# Substitutions in an antibody Fv directed at a SPOR domain-containing protein

## The starting design

The target was a SPOR domain-containing protein from Roseobacteraceae, or possibly one domain of it, and the binder was an antibody Fv. The structures and binding outcomes described here were all computed predictions, not experimental measurements.

Target sequence: MTPQKRIPLSLLGAATGLILASLATGAQAACYVEFKAKKDNPLQLFHEVVRIEGPCTQANARAQLQQRLARQGITLLKVMSVRDE

Starting design: VH: QVQLVQSGGEVKKPGASVKVSCKASGYTSNDLAISWVRQAPGQGLEWMGWIWALFSLTKYAQKVQGRVSMTIDTHTSTANMELRSLRSDDTAVYYCAKDSFSFSSPDDDSPMDVWGQGTTVTVSS VL: DVVMTQSPLSLPVTLGQPASISCRSSQSLVDSNGNTYLSWFQQRPGQSPRRLIYKVSNRDSGVPDRFSGSGSGTDFTLKISRVEAEDVGVYYCMQDLKLPYTFGGGTKVEIK

This is the structural model for those sequences.
């Protein structure tokens, strides 16, 4: 179940501005990045999707992933897509 | 926001094993990475290792290498640390701490931005 | 391993006065891209550690601006411009440039 807004028009004086903690998949925007990466010695290949913070752009995704992955010896190969959901 | 909730304290005898769990609530991605840090009574902080679920990567501190296993179940967002062959000097509070991209600023690639409440493990004969 | 040395071990301060904690690493904490990987943590009595500052000087969200970090290379400082009662606890520096991650021995801040 995905609580969203509702919808109010039907409603009449009911409060609709309350974003509830019903564990709804909240109204919070998220940036999802699909990418390919590798780690050598031994060679491992990765194709994954992660959530990132900040602007949901190819440039920001590449910068964040490359920085984070490199610290652990993982080479970013390609950002396949970014989706602002 | 992410919160880390750990399993309850345990009392163990030397030679036994302990498993401490750490559940990440408010976390909805498979990129969870967790560091484990312990603190003996009256002492400072000691890093034990970390695990990054997305890549199945682990690294353990040399002092515990061979006695520790770290896993993450990404379906439940729960990290587990098992320490085997317990000794009295393993008595400590064991913390999990987050090291993943979620909710961090773009420049933040530093570990341990969110900590669990700690799990006291007492090893006594 | 990178050794992190804090001073002083104990730091009694008067409320409203500044406090300064020193941390020194046995080797440079700067990576090939110029980033410096030194963090500061606060542990209040009976609580888990809380990260205050990462990469030398970046305050985490919700950390009061009376906390500031500075330093370079191997020498780092955490300052509290005006100590408040809630600042009592033990402060740790930590490096995460190299594995294993290592902490300083801690500095106990207490009100005199």
């Amino acid at each position: 179940m995905t609580p969203q807004k509702r919808i109010p028009l039907s409603l009449l004086g009911a409060a609709t501005g309350l974003i509830l903690a019903s564990l709804a998949t909240g109204a919070q925007a998220a940036c999802y990045v699909e990418f390919k990466a590798k780690k050598d010695n031994p060679l491992q290949l990765f194709h994954e999707v992660v959530r990132i913070e900040g602007p949901c752009t190819q440039a920001n995704a590449r910068a964040q992933l490359q920085q984070r992955l490199a610290r652990q010896g993982i080479t970013l190969l390609k950002v396949m897509s970014v989706r602002d959901e | 926001q992410v919160q880390l909730v750990q399993s309850g304290g345990e009392v163990k005898k030397p030679g036994a094993s302990v498993k401490v769990s750490c559940k990440a609530s408010g976390y909805t991605s498979n990129d969870l990475a967790i560091s484990w840090v312990r603190q003996a009574p009256g002492q400072g902080l000691e890093w034990m290792g970390w695990i990054w679920a997305l890549f199945s990567l682990t690294k353990y501190a040399q002092k515990v290498q061979g006695r520790v296993s770290m896993t993450i179940d990404t379906h439940t967002s729960t990290a587990n640390m098992e320490l085997r062959s317990l000794r009295s000097d393993d008595t400590a509070v064991y913390y999990c701490a987050k090291d993943s991209f979620s909710f961090s600023s773009p420049d933040d690639d530093s570990p341990m931005d969110v900590w669990g409440q700690g799990t006291t493990v007492t090893v006594s004969s | 391993d990178v050794v992190m040395t804090q001073s002083p071990l104990s730091l009694p301060v008067t409320l409203g006065q500044p406090a300064s904690i020193s941390c020194r690493s046995s080797q440079s904490l700067v990576d090939s891209n110029g980033n410096t990987y030194l963090s500061w943590f606060q542990q209040r009595p009976g609580q888990s550690p809380r990260r205050l500052i990462y990469k030398v000087s970046n305050r985490d969200s919700g950390v009061p601006d009376r906390f500031s970090g500075s330093g370079s290379g191997t020498d780092f400082t955490l300052k509290i411009s005006r100590v408040e009662a809630e600042d009592v606890g033990v402060y740790y520096c930590m490096q995460d440039l190299k594995l294993p991650y290592t902490f300083g021995g801690g500095t106990k801040v207490e009100i005199k």

Numbering runs sequentially along each chain. Binder residues are prefixed VH or VL, and all others belong to the target.

The Fv sat across a helix and the neighboring strands of the target. In CDR-H2, VH W50 lay against Q72 and VH W52 against L69 and Q72. VH L54 met E48 and V50, VH F55 covered F35, F46, L69 and I74, and VH L57 reached K39 and I74. In CDR-H3, VH P106 rested on E53 and Q64, while VH D109 hydrogen-bonded to Q67 and, through its backbone, to R71. That arginine also engaged VL Y37 and VL D96. This design served as the first lead.

## Step 1: VH F101Y and VH S104D

Both substitutions fell in CDR-H3, where VH F101 grazed R68 and VH S104 grazed E53. The calculation disfavored the pair. No reliable pose emerged. An aspartate near E53 may have been repelled, but the added tyrosine hydroxyl could also have contributed.

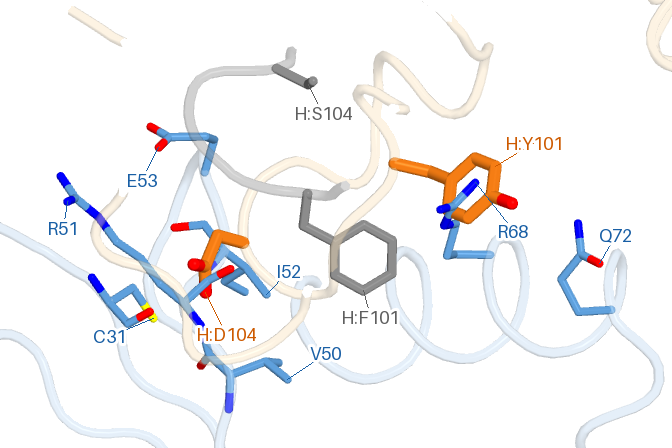
VH F101Y and VH S104D near E53 and R68, overlaid on the earlier pose, with old side chains gray, new ones orange and target residues blue. Throughout, dashed lines are the polar contacts of just the one model drawn; a bond that most other predictions lack is treated as absent in the text.

## Step 2: VH D109S and VH S110F

VH D109 bonded to Q67 and R71, whereas its neighbor VH S110 had no lasting contact. With serine and phenylalanine in their places, the modelled interface deteriorated. The variant could not be positioned with confidence, perhaps because it lacked the carboxylate, the new ring crowded the loop, or both.

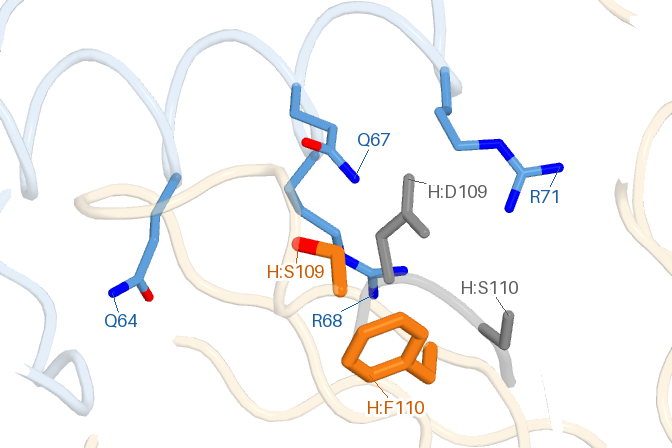
VH D109S and VH S110F overlaid on the earlier pose, near Q67, R68 and R71.

## Step 3: VH D99S and VH S102R

Neither of these CDR-H3 residues touched the target consistently. Replacing them was disfavored by the calculation, and the binding mode became uncertain. The contacts offered no explanation, although the pair made the loop more positive near an arginine-rich helix.

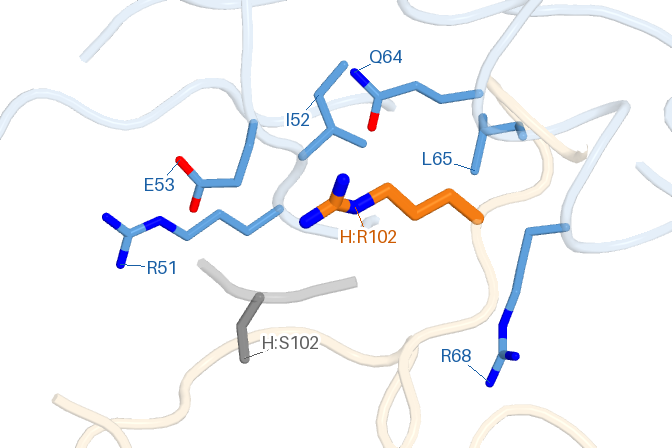
VH S102R overlaid on the earlier pose, with E53, Q64 and R68 nearby.

## Step 4: VH D109E and VL Y37D

One substitution lengthened the acid that bonded to Q67, and the other replaced the CDR-L1 ring lying against R71. The modelled interface deteriorated, leaving no dependable pose. Extra negative charge near R71 may not have compensated for a lost aromatic surface or a displaced carboxylate.

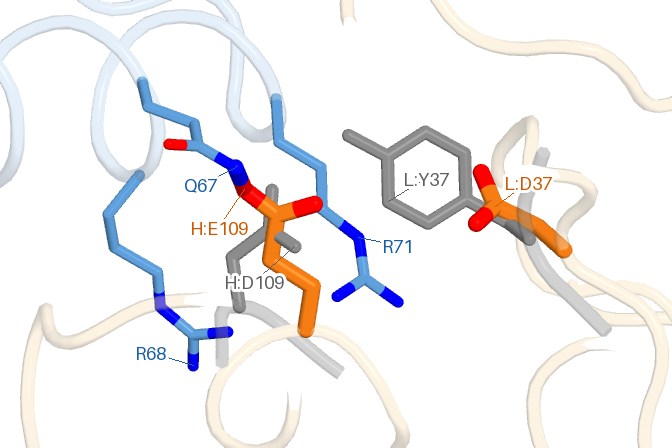
VH D109E and VL Y37D beside Q67, R68 and R71.

## Step 5: VH D31W and VH F103K

VH D31 in CDR-H1 brushed V50, and VH F103 in CDR-H3 made light contact with R51 and E53. This combination was disfavored. The calculation found no convincing placement, so the bulk of the tryptophan and the charge of the lysine remained equally plausible causes.

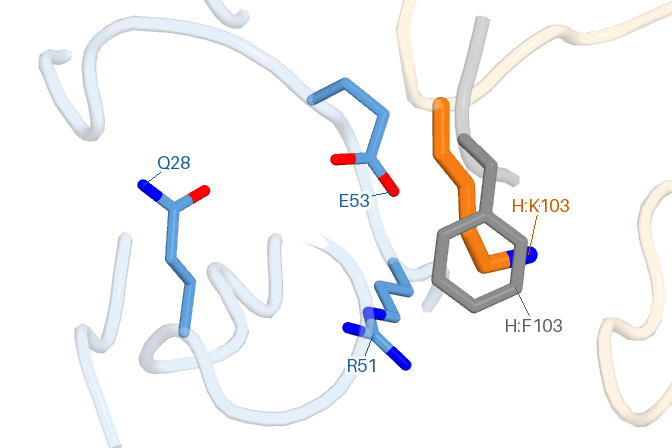
VH F103K with target residues Q28, R51 and E53.

## Step 6: VH S100G and VH D107G

Two CDR-H3 side chains were removed: VH S100 had only skimmed R68, and VH D107 had no persistent partner. The modelled interface improved, and the variant became the current lead.

The backbone of VH G100 now hydrogen-bonded to R68, which VH G107 also approached. In CDR-H1, the VH T28 backbone bonded to R51 and VH N30 bonded to the R51 backbone, while VH F55 gained contact with E48. Glycine permits backbone angles that other residues resist, so the loop may have settled closer to the helix. Neither substitution was tested alone.

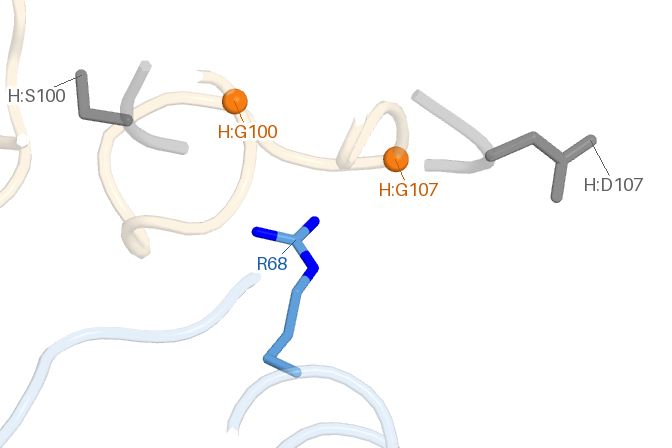
VH S100G and VH D107G near R68, with the old binder overlaid on the new pose.

## Step 7: VH T28R

In the current lead, VH T28 held R51 through a backbone hydrogen bond. The calculation favored arginine here, and it was carried forward. The new side chain placed a positive charge close to R51, which would ordinarily be repulsive, so the contacts did not explain the gain.

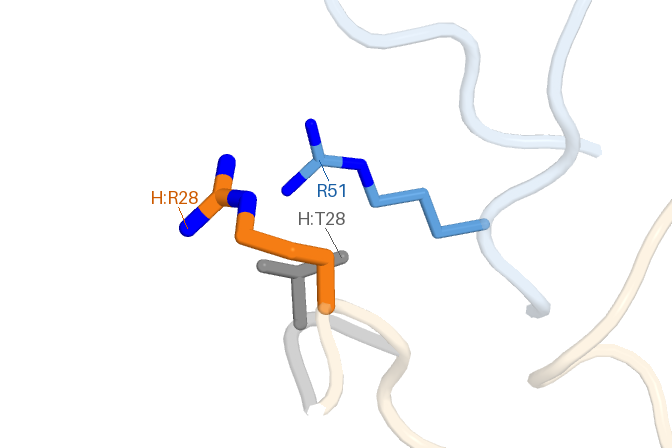
VH T28R beside target R51.

## Step 8: VH L54V and VH P106E

VH L54 now lay against F35, E48 and V50, and VH P106 against E53. On substituting both, the modelled interface deteriorated sharply.

VH V54 kept E48 and V50 but no longer reached F35, and VH E106 found no stable partner. VH L57 also lost F46, and VL Y101 lost its hydrogen bond to Q72. A shorter hydrophobic side chain and an acid introduced near E53 could each have loosened the fit.

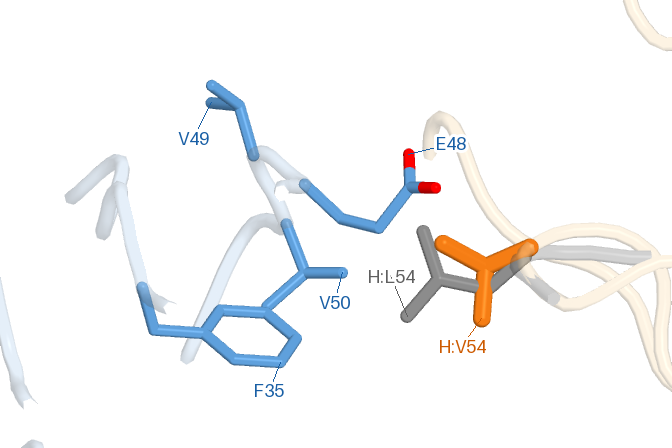
VH L54V with F35, E48 and V50.

## Step 9: VH F55L

The ring of VH F55 spanned F35, F46, E48, L69 and I74. Leucine was favored by the calculation and entered the current lead.

VH L55 retained F35 and F46. Elsewhere, VH S29 gained a hydrogen bond to the R51 backbone and VH F103 came against Q64. The smaller side chain probably kept the essential hydrophobic contact while letting the other loops seat better.

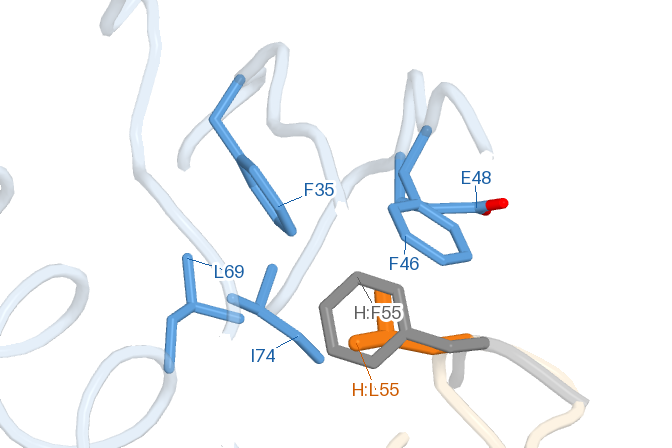
VH F55L among F35, F46, E48, L69 and I74.

## Step 10: VH F103I

By this stage VH F103 nestled between strand and helix, touching V50, I52, Q64, L65 and R68. Isoleucine was strongly disfavored, and no trustworthy pose was obtained. In this background, the shorter, branched side chain may have been unable to take up the space the ring had filled.

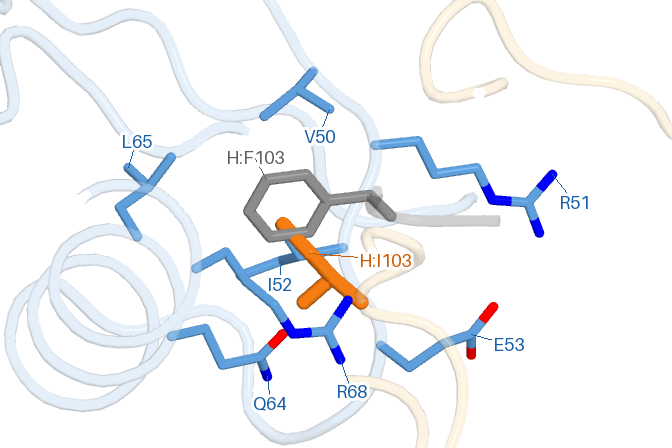
VH F103I overlaid on the earlier pose, among V50, I52, Q64, L65 and R68.

## Step 11: VH N30S

VH N30 hydrogen-bonded to the backbone of V49 and R51 and lay against V50. Shortening it to serine made the modelled interface deteriorate markedly.

VH S30 held no consistent contact. The bonds from VH R28 and VH S29 to R51 disappeared, as did the contact of VH L55 with F35. An asparagine amide can both donate and accept hydrogen bonds along a strand edge, and it probably anchored CDR-H1 at a distance serine could not span.

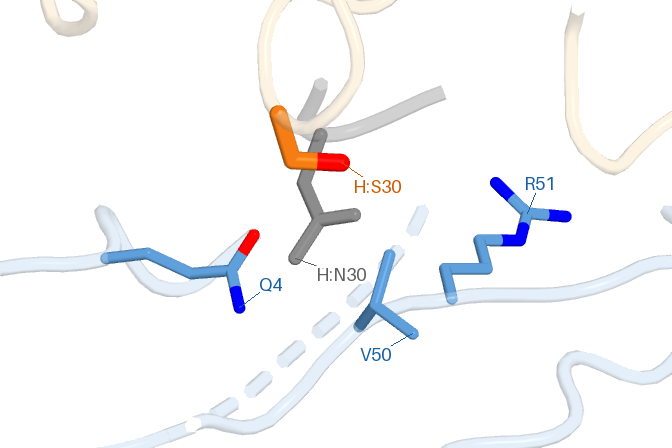
VH N30S near V50 and R51, with the old binder overlaid on the new pose.

## Step 12: VH L55P

This substitution put proline in place of the leucine resting on F35 and F46. The calculation disfavored it heavily, and the Fv had no well-defined placement. Proline lacks the reach of leucine or phenylalanine and restricts the backbone, so it may have both uncovered the aromatic patch and distorted CDR-H2.

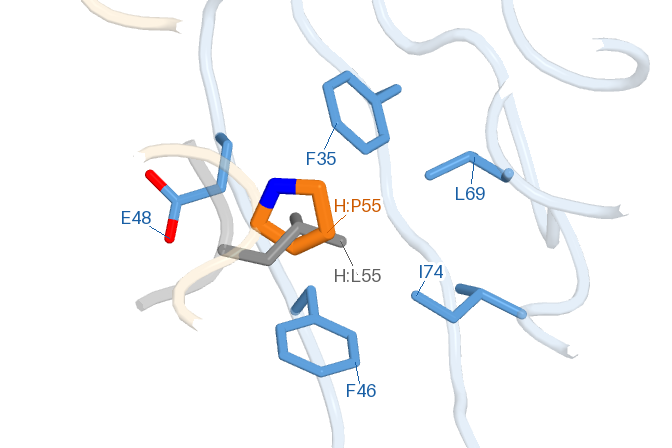
VH L55P overlaid on the earlier pose, near F35, F46 and I74.

## Step 13: VH D109S

Serine was now introduced alone at VH D109, which bonded to Q67 and lay against R71. The modelled interface deteriorated.

VH S109 lost the Q67 bond and only grazed R71. Contacts of VH R28 with R51, VH N30 with V50 and VH L55 with F35 also lapsed. The carboxylate appeared to steady the wider interface, so its removal may have contributed in step 2 as well.

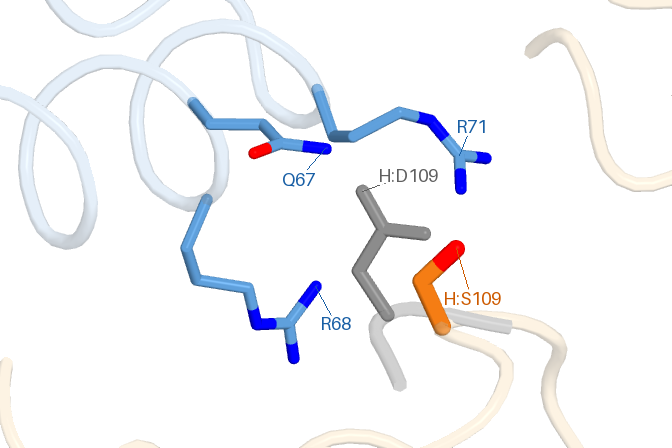
VH D109S beside Q67, R68 and R71.

## Step 14: VL D96S

VL D96, in CDR-L3, held R71 by a salt bridge and a backbone hydrogen bond. Its replacement was strongly disfavored.

VL S96 preserved the backbone bond but could not form the salt bridge. VL Y101 released Q72, and VH R28 and VH L55 lost contact with R51 and F35, respectively. The charge pair therefore seemed to help position both chains.

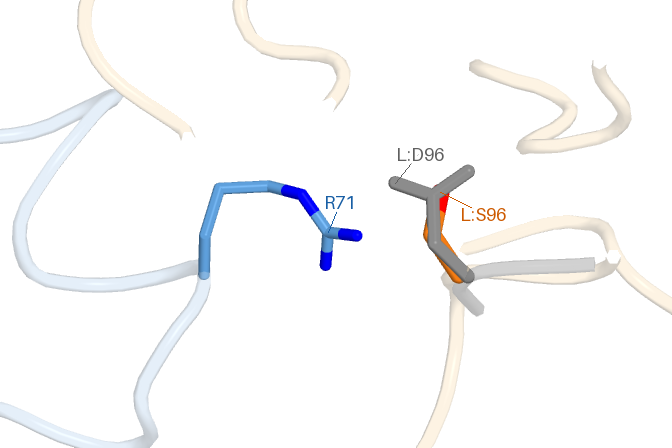
VL D96S next to target R71.

## Step 15: VH W52L and VL Y101D

VH W52 covered L69, Q72 and I74, while VL Y101 in CDR-L3 hydrogen-bonded to Q72. With both aromatic residues replaced, the modelled interface deteriorated severely and no credible pose remained. Smaller side chains probably left this end of the helix poorly enclosed, though their separate effects were unresolved.

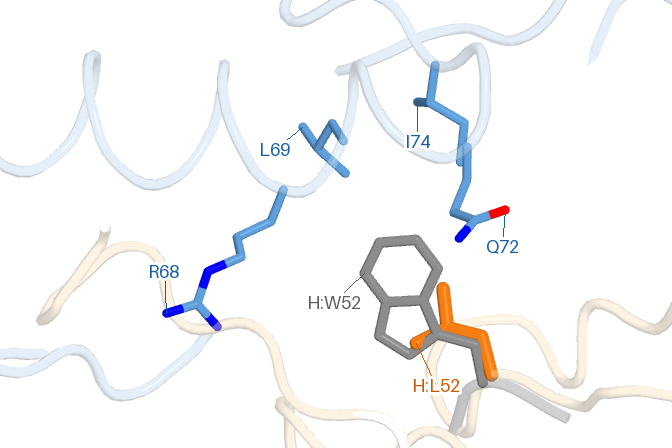
VH W52L overlaid on the earlier pose, near L69, Q72 and I74.

## Step 16: VH P111A and VL L99T

VH P111 in CDR-H3 had no sustained contact, and VL L99 in CDR-L3 just reached Q72. The calculation favored the pair, and both joined the current lead.

The new residues touched the target no more than the old ones. However, VH F101 came against R71, and VH D109 gained contact with R68 and a backbone bond to R71, although VH R28 no longer lay against R51. The benefit was probably indirect, through loop shape, and could not be assigned to either substitution.

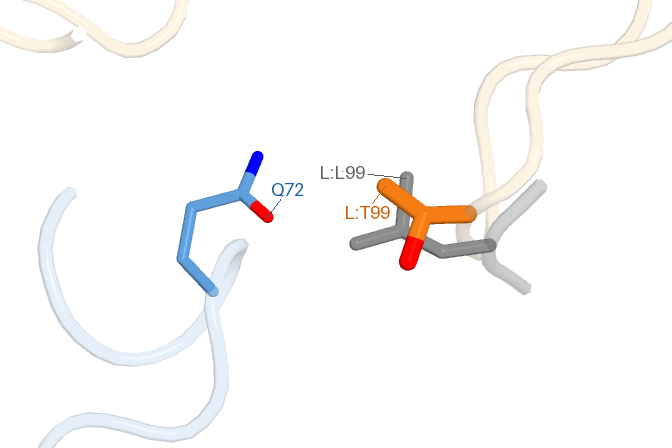
VL L99T near target Q72.

## Step 17: VH F103I

The substitution from step 10 was repeated in the current lead, where VH F103 still touched V50, I52, Q64, L65 and R68. The modelled interface came out essentially level, and phenylalanine was retained.

VH I103 contacted F35, V50, L65 and L69. VH D31 gained contact with V50, VH S104 bonded to the R51 backbone, and the VH G107 backbone bonded to R68. Against this, VH N30 lost V50 and R51, and VH L55 lost F35. The substitutions of step 16 may have allowed a rearrangement that was unavailable earlier.

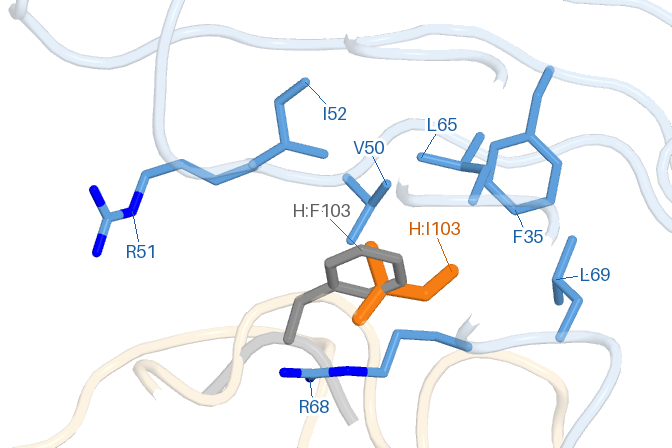
VH F103I among F35, V50, I52, L65, R68 and L69.

## The final design

The best design overall was the lead from step 16, carrying VH T28R, VH F55L, VH S100G, VH D107G, VH P111A and VL L99T. Its modelled interface was confidently placed and greatly improved over the start.

Final design: VH: QVQLVQSGGEVKKPGASVKVSCKASGYRSNDLAISWVRQAPGQGLEWMGWIWALLSLTKYAQKVQGRVSMTIDTHTSTANMELRSLRSDDTAVYYCAKDGFSFSSPGDDSAMDVWGQGTTVTVSS VL: DVVMTQSPLSLPVTLGQPASISCRSSQSLVDSNGNTYLSWFQQRPGQSPRRLIYKVSNRDSGVPDRFSGSGSGTDFTLKISRVEAEDVGVYYCMQDLKTPYTFGGGTKVEIK

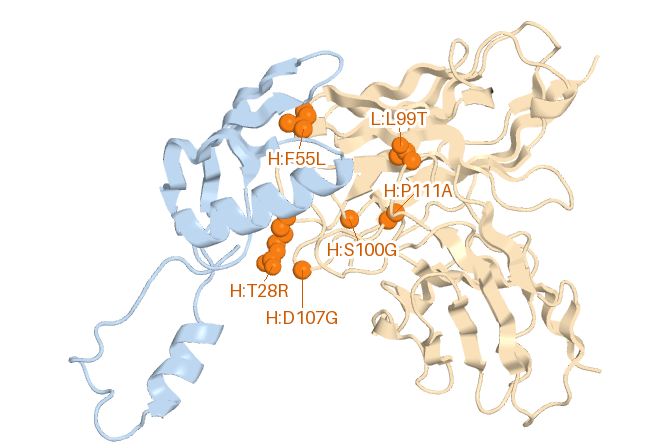
The whole final complex, with the target pale blue, the binder pale orange and side chains that differ from the start as orange spheres.

## What the target wants from a binder

On the helix, the predictions favored acidic and aromatic partners. VL D96 and VH D109 formed salt bridges with R71, and VH D109 also bonded to Q67. VL Y37 and VH F101 flanked R71, while VH W50, VH W52 and VL Y101 surrounded Q72, although these aromatics were never substituted singly. R68 was met by the backbone of VH G100, VH S102 and VH S105, in a loop that fared better with paired glycines.

On the strands, the predictions favored an amide at VH N30 for the backbone of V49 and R51, and hydrophobic cover for F35, F46 and V50 from VH L54, VH L55 and VH L57. Leucine was preferred to phenylalanine at VH position 55. VH position 103 suited a hydrophobic side chain, with phenylalanine more dependable across backgrounds than isoleucine. Arginine was favored at VH position 28, for no evident reason.

The calculations argued against serine in place of VH N30, VH D109 or VL D96, and against proline at VH position 55. More tentatively, since the evidence came from paired substitutions, they discouraged new acids near E53 and the loss of aromatic rings around R71 and Q72.